# Side-chain recognition between a minibinder and YbgC

The target was the bacterial acyl-CoA thioester hydrolase YbgC.

Target sequence: MLETLTPIRVRYAETDAMGIVHHAVYPVWMELGRSEFLRAQGQGYSEWEAQGIFMSVGELKVRYRSPARYDELVQVRTWLKEAGRRRVVFGYEVTRDGQRLAEGESIHIVTGPDGRARVLPDALLAQVAGAVRS

Starting minibinder sequence: MEGFLLIFLGKNFNLYIFVTREKIFLDFTDKKKNPLLGGPVEVDKDIDAFILIDKNGNKIEPHEILTKEQIRIAEKGLRSLKKEFPEFFEKR

Co-folded model of the target and the binder:
């Protein structure tokens, strides 16, 4: 699976008084998409963490192109741009009816439960390596 | 609204840089997302000078409210965004 589509119905609480989605909401939507993507590969975050492997977010970039509004149905497209032993990079695209509203990228560092850098075990790397998309 | 959000999640604090065609804002929070500056602070569009602007429009030198480490990380983030999206850093 090279990408996932995660549908989100925009909630009132996610919008300002004008009904426009706050810019800080998009990172939350992207996190949901990332979680669903990894689950679709066979093992989600909880299973990785049970193996002592954590993907700590180091950086997130979001480009906003057009607003989303209350009660609209948006899709979060999520894919892997890079999967290596020390880091993983996700790409994101937020759309409404095929219109691009935003796009993003997150860089994750592989760590243990203590927060120290770790190397992604071969088995986990193999799980996601075939899903990498440019 | 066209714009960019950059979030750098450090060990002890998070940096947020929000850029629109009109203005640039930065904020630092602790890991519980409490603002360390009392909220976002505007940055002059000429980021090479790295001048902050208070709510009254007065210019502030970064060392007056930011630590040395915060200055370094903010300048790095701003330069990265300017390199990638230079049209958002032109003066109006």

All structures and binding outcomes described here were computed predictions, not measurements.

## The binder's first strand and target residues 57 to 64

The first mutant carried L9Y, in the binder's first strand. L9 had rested against target V57 and formed a backbone hydrogen bond with target G58. Carrying L9Y, the binder was predicted to bind far better than the starting design. Y9 kept both contacts and also packed against target G58 and E59, probably because a broad ring could cover the surface left open by a glycine. This mutant became the parent sequence, the best design so far and the basis for further mutation and comparison.

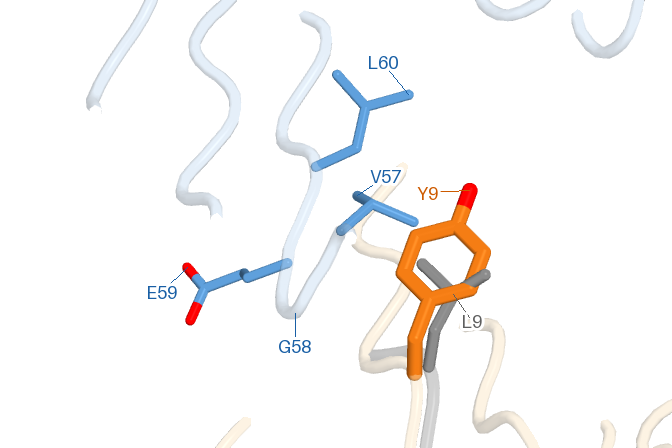
L9Y beside target V57, G58, E59 and L60, with the old side chain in gray, the new one in orange and target residues in blue. Here and below, any dashes link polar atoms that lie close in one sampled model; only those that persist from model to model count as bonds in the text.

L5E/F18Y altered the binder's first and second strands. L5 had paired its backbone with target V62 and touched target Y64, while F18 had lain against target H23 and Y64. Engineered into the parent sequence, the pair greatly loosened predicted binding. E5 kept its contacts and added a hydrogen bond to target Y64, but Y18 made no stable contact, and binder L6 lost target E59. This patch may have favored nonpolar groups, although the two effects could not be separated.

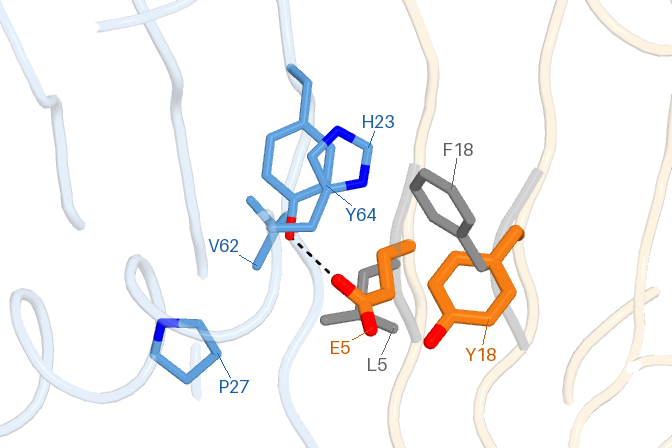
L5E/F18Y with target H23, P27, V62 and Y64.

I7L/F18Y combined the same tyrosine with a change at binder I7, which had met target L60 through both backbone and side chain. This combination, too, made modelled binding far worse. L7 retained both interactions and binder L5 gained packing against target V62, but Y18 reached only target H23, and binder L6 again lost target E59. Suspicion fell on the hydroxyl of Y18, though leucine's different branching could also have contributed.

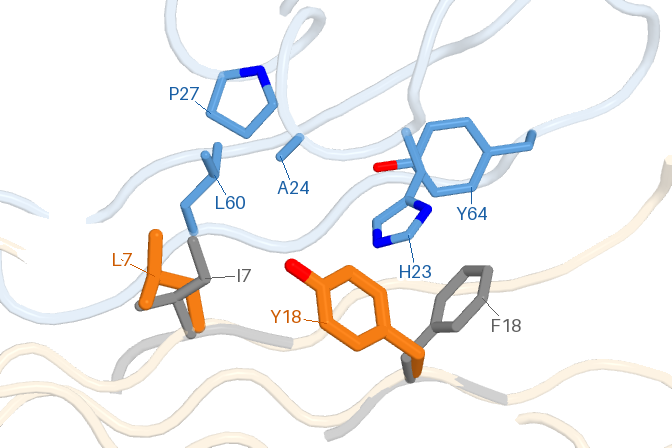
I7L/F18Y with target H23, A24, P27, L60 and Y64.

I7T changed only the isoleucine lying against target L60. With threonine present, the binder's predicted hold loosened sharply. The backbone hydrogen bond survived, but the side-chain packing disappeared, as did that of binder Y9 against target E59. Threonine branches like isoleucine but is shorter and polar, which suggested that this site needed hydrophobic bulk.

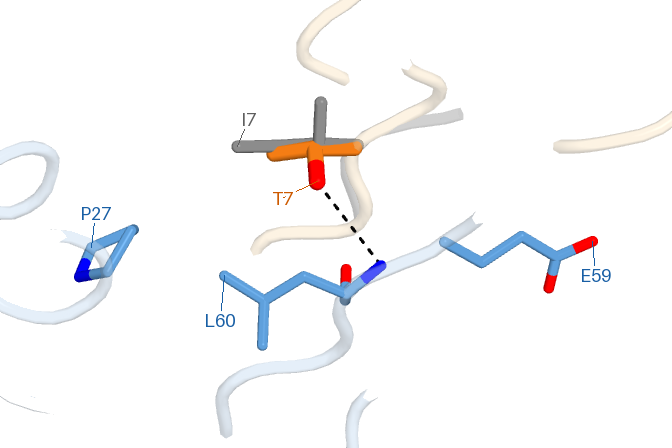
I7T with target P27, E59 and L60.

In M1Y/L5I/Y9R, the replaced binder residues were M1, which had grazed target Y64 and P67; L5, which had engaged target V62 and Y64; and Y9, which had covered target V57 to E59. These mutations hurt predicted binding badly. The binder could not be placed reliably on the target, so no contacts were available to explain the loss. Removal of the ring at position 9 was one plausible cause.

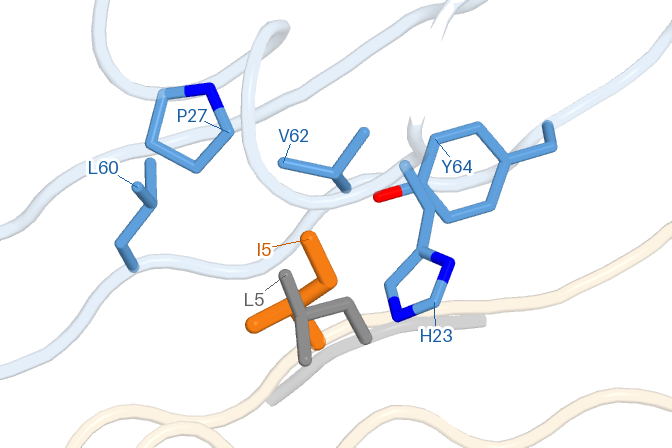
L5I with target H23, P27, L60, V62 and Y64.

## Around target R63 and Y64

G3A added a methyl group to binder G3, whose backbone had been hydrogen-bonded to target Y64. Carrying it, the binder was essentially unchanged in predicted binding. A3 kept the bond and also packed against that tyrosine. There was apparently room for a methyl group but little benefit from it, and the parent sequence kept glycine.

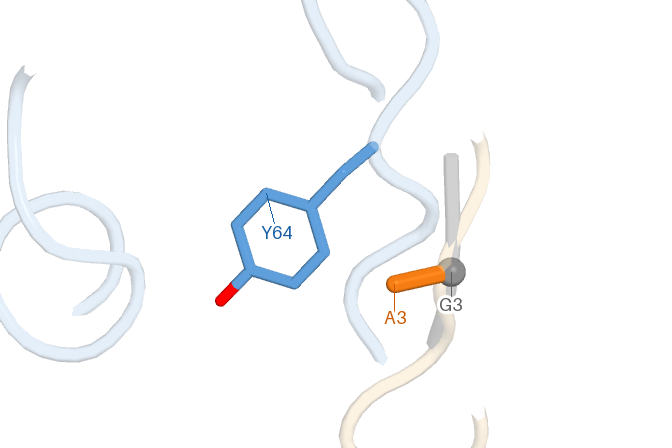
G3A beside target Y64.

E2D shortened an acidic binder loop residue that had only brushed target Y64 and R65. Introduced into the parent sequence, it preserved computed binding at about the same level. D2 formed a salt bridge with target R63, and the backbone of binder G3 gained a hydrogen bond to the same arginine. The cost of taking charged groups out of water may have offset these gains. E2 was retained.

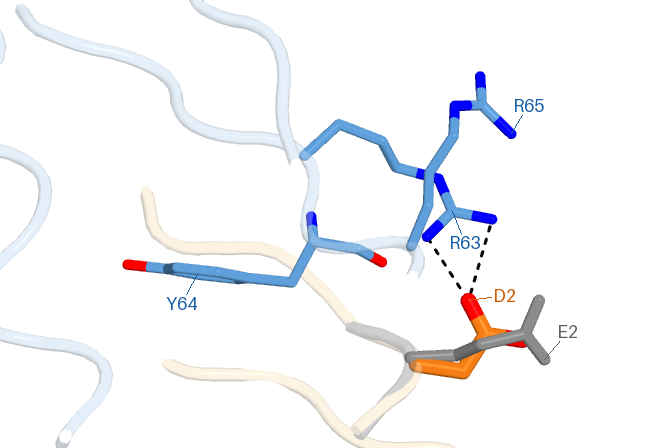
E2D with target R63, Y64 and R65.

## Along the paired strands

I7A/Y9M/F88D replaced binder I7, packed against target L60; Y9, spread over target V57 to E59; and F88, a loop residue just within reach of target R63. Together the mutations worsened predicted binding greatly. Both backbone hydrogen bonds persisted, but A7 no longer packed against target L60, and M9 packed only against target V57. D88 gained a salt bridge to target R63, which seemingly could not repay the lost packing.

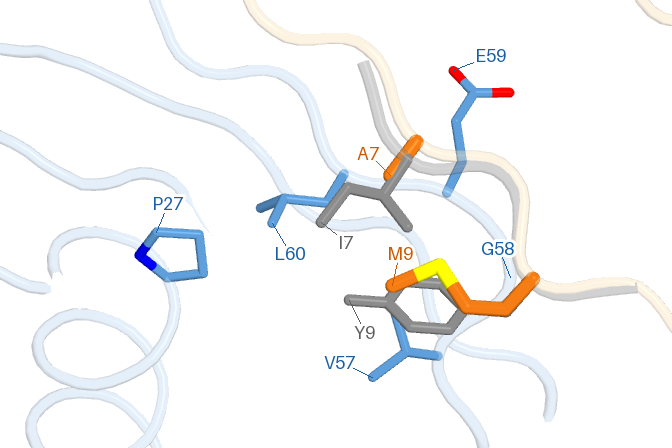
I7A/Y9M with target P27, V57, G58, E59 and L60.

G3A/I7T joined two earlier mutations, at binder residues that had engaged target Y64 and L60 respectively. With both present, the modelled hold on the target loosened. The backbone bonds remained, but T7 again failed to pack against target L60. Binder F18 lost target Y64, while binder E87 gained a salt bridge to target R63. Given the single mutants, I7T was the likely cause, though it was unclear why the penalty was milder here.

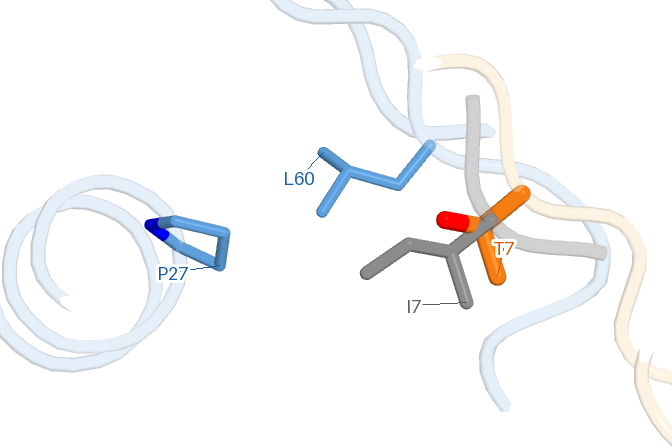
I7T beside target P27 and L60.

L5Y/F8N/Y9S rewrote much of the binder's first strand. L5 had contacted target V62 and Y64, F8 had skimmed target G58, and Y9 had lain across target V57 to E59. The set did severe harm to predicted binding. No dependable bound arrangement emerged, so the cause remained open. Serine could hardly have covered the same surface as tyrosine, and a ring at position 5 may have been too bulky.

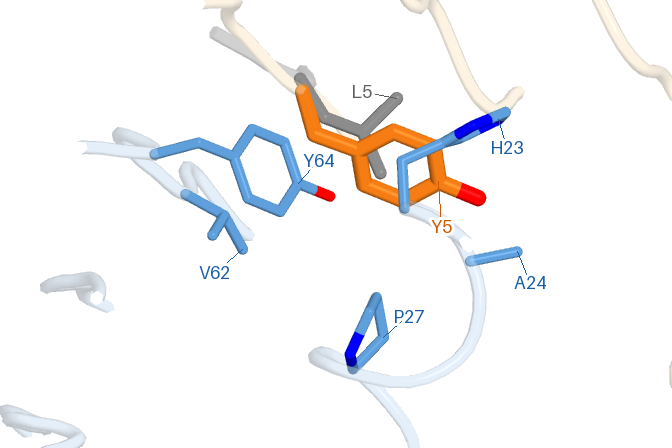
L5Y with target H23, A24, P27, V62 and Y64.

## The face bearing target E59, K61 and R63

L6F/E84H changed two partners of target K61. Binder L6 had packed against target E59 and K61, and E84, in the binder's helix, had formed a salt bridge with that lysine. Carrying both mutations, the binder was strongly impaired in predicted binding. F6 touched the same residues as leucine had, whereas H84 made no lasting contact. The broken salt bridge was the simplest explanation, although a poor fit of the phenyl ring could not be excluded.

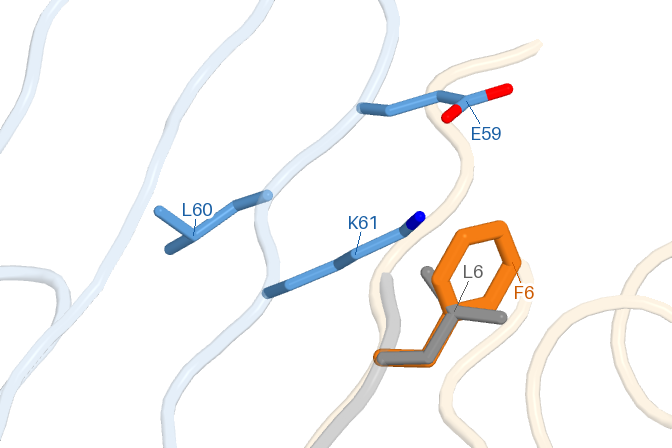
L6F with target E59, L60 and K61.

F8Q put an amide in place of a binder ring that had scarcely met target G58. Built into the parent sequence, it left modelled binding about the same. Q8 packed against target E59 and hydrogen-bonded to it. The position appeared to tolerate quite different chemistry, and the mutation was not carried forward.

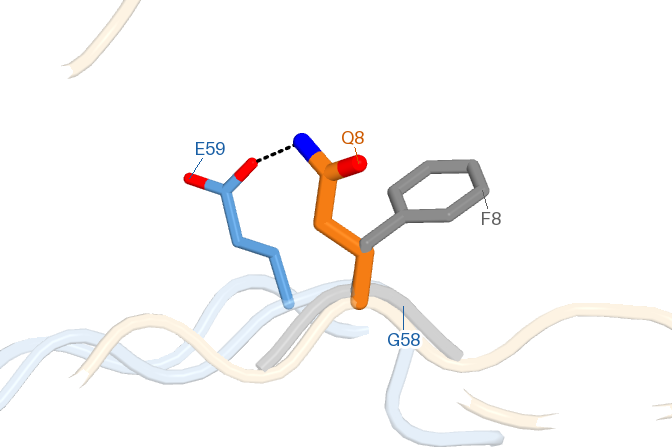
F8Q beside target G58 and E59.

F4S/F8I removed two rings from the binder's first strand: F4, which had leaned on target R63, and the lightly engaged F8. The pair improved predicted binding and entered the parent sequence. S4 only grazed target V62, R63 and Y64, and I8 made equally faint contact with target G58. Elsewhere, binder S80 gained a hydrogen bond to target K61, and binder E87 a salt bridge to target R63. Smaller strand residues may have let these more distant parts of the binder settle against the target.

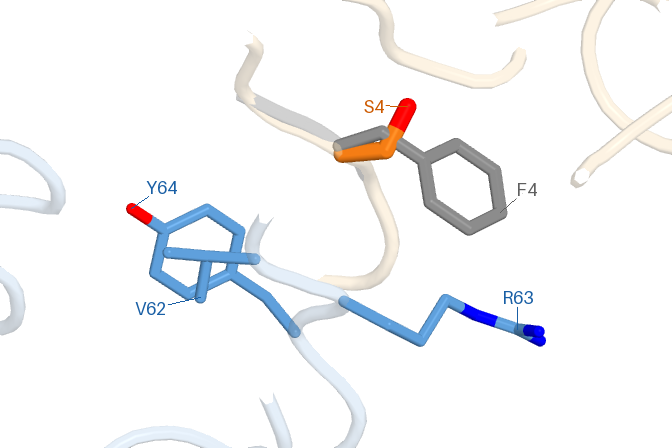
F4S with target V62, R63 and Y64.

I8L/K33G changed binder I8, at the fringe of target G58, and K33, a loop residue with no consistent target contact. With these mutations present, the predicted hold stayed much as it was. L8 packed against target E59, binder E84 added packing against target K61, and G33 remained out of contact. As with F8Q, reaching target E59 seemed to bring little. Neither mutation was kept from this mutant.

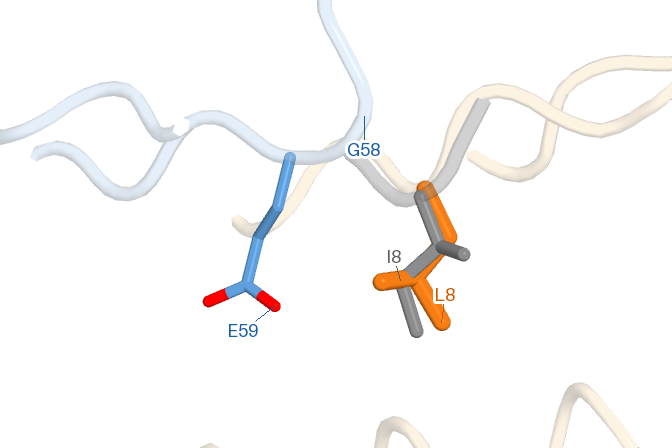
I8L beside target G58 and E59.

## The two ends of the strand pair

G3A/Y9I/V43A altered binder G3, bonded to target Y64; Y9, lying over target V57 to E59; and V43, a fourth-strand residue without a stable target contact. The combination hurt predicted binding. A3 and I9 kept their backbone bonds, and I9 still packed against target V57 and G58, but both it and binder L6 lost target E59. Since G3A alone had been neutral, isoleucine's shorter reach was a likely cause, though V43A might have disturbed the binder's own fold.

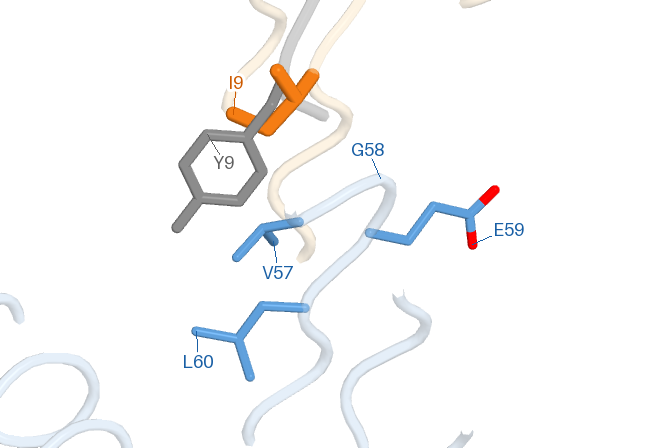
Y9I with target V57, G58, E59 and L60.

L6A/Y9I/F85Q repeated the substitution at position 9 and also replaced binder L6, which had packed against target E59 and K61, and F85, which had rested on target R63. Carrying all three, the binder was predicted to bind far more weakly than the parent sequence. I9 again fell short of target E59, A6 only brushed target L60 and K61, and Q85 hardly met target R63. Thinner packing at several sites probably added up.

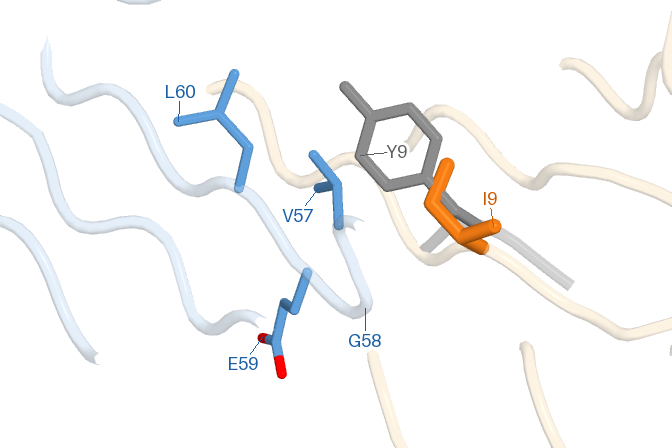
Y9I alongside target V57 through L60.

S4V/I8L/Y16S involved binder residues with little direct contact. S4 had skimmed target V62 to Y64, I8 had grazed target G58, and Y16, in the second strand, had no regular partner on the target. Engineered into the parent sequence, the mutations tightened predicted binding, and all three were carried forward. V4 packed against target R63 and L8 against target E59, while S16 made no stable contact. Valine suits a β-strand and could have covered the arginine's hydrocarbon stem. That made S4V a plausible contributor, since I8L had earlier appeared in a neutral mutant, but its effect was not isolated.

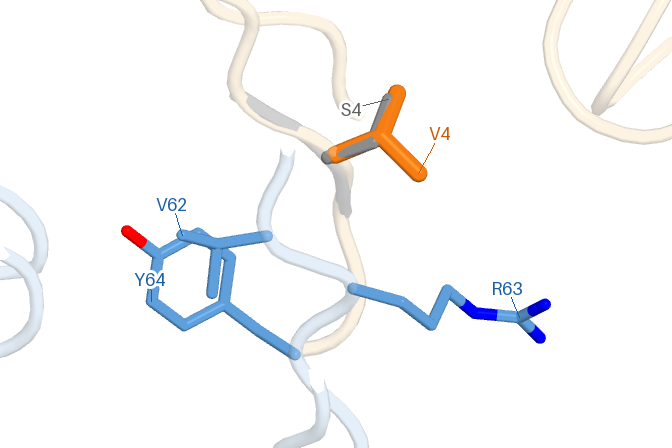
S4V with target V62, R63 and Y64.

G3T/E84W enlarged binder G3, the backbone partner of target Y64, and E84, the salt-bridge partner of target K61. This pair made computed binding far worse. T3 kept its bond and packed against target Y64, and W84 lay against target K61 without pairing its charge. Binder E2 gained salt bridges to target R63 and R65, but binder L5 lost target P27 and binder F18 lost target Y64. As with E84H, losing the acid may have been costly, and threonine may also have displaced nearby packing.

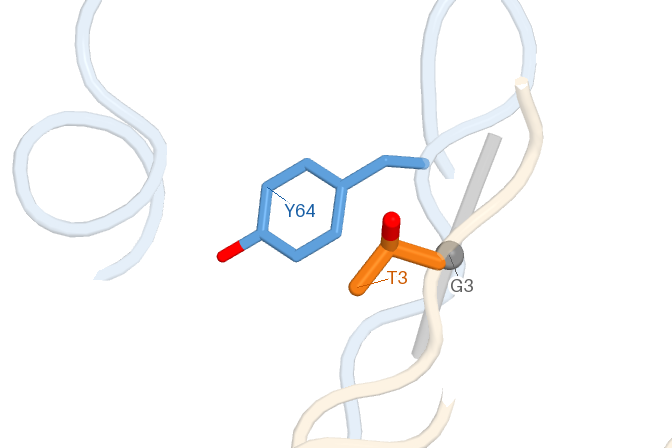
G3T beside target Y64.

Y9W enlarged the binder ring covering target V57, G58 and E59. With tryptophan present, the binder's predicted hold was about the same. W9 kept those contacts and the backbone bond, and extended to target L60. Tyrosine had apparently covered the useful surface already, and it was retained.

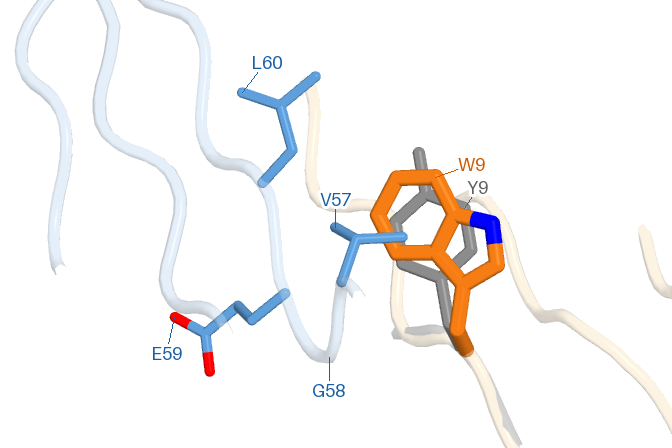
Y9W with target V57, G58, E59 and L60.

## The interface as a whole

The best design overall was the mutant produced by S4V/I8L/Y16S. It differed from the starting design by F4V/F8L/L9Y/Y16S and was predicted to bind far better, with a confidently modelled interface.

Final minibinder sequence: MEGVLLILYGKNFNLSIFVTREKIFLDFTDKKKNPLLGGPVEVDKDIDAFILIDKNGNKIEPHEILTKEQIRIAEKGLRSLKKEFPEFFEKR

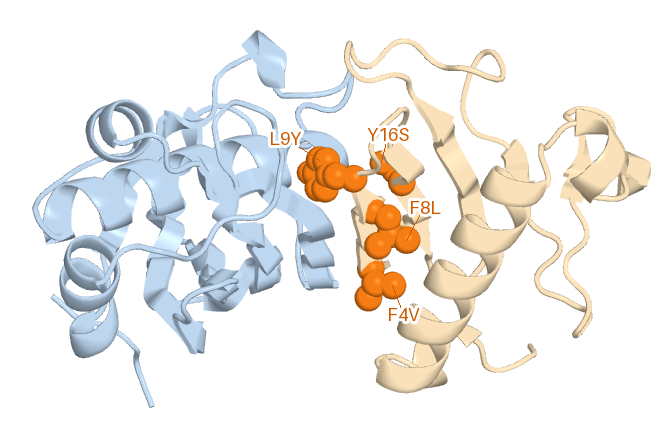
The final complex, with the target in pale blue, the binder in pale orange and the side chains that differ from the start as orange spheres.

The predictions favored a binder strand whose backbone at positions 3, 5, 7 and 9 paired with target Y64, V62, L60 and G58, supported by well-fitted side chains. The clearest preferences, seen in single mutants, were for an aromatic ring at position 9, either tyrosine or tryptophan, over target V57 to E59, and for isoleucine over threonine at position 7, against target P27 and L60. Position 3 accepted glycine or alanine. Combined mutations suggested keeping binder L5 and F18 as nonpolar partners for target H23 and Y64.

On the strand's other face, the favored design packed binder V4, L6, L8, F85 and F88 along target E59, K61 and R63. Binder E84 paired with the charge of target K61, and binder E87 with that of target R63, although binder R21 left a like charge near that arginine. Positions 4 and 8 tolerated varied side chains and did not need rings.

The predictions argued against small side chains at binder position 7 and against giving up the ring at position 9. Less directly, they disfavored F18Y, loss of the acid at position 84, and trimming L6 and F85. Extra salt bridges elsewhere did not rescue predicted binding in mutants that had lost hydrophobic packing along the paired strands.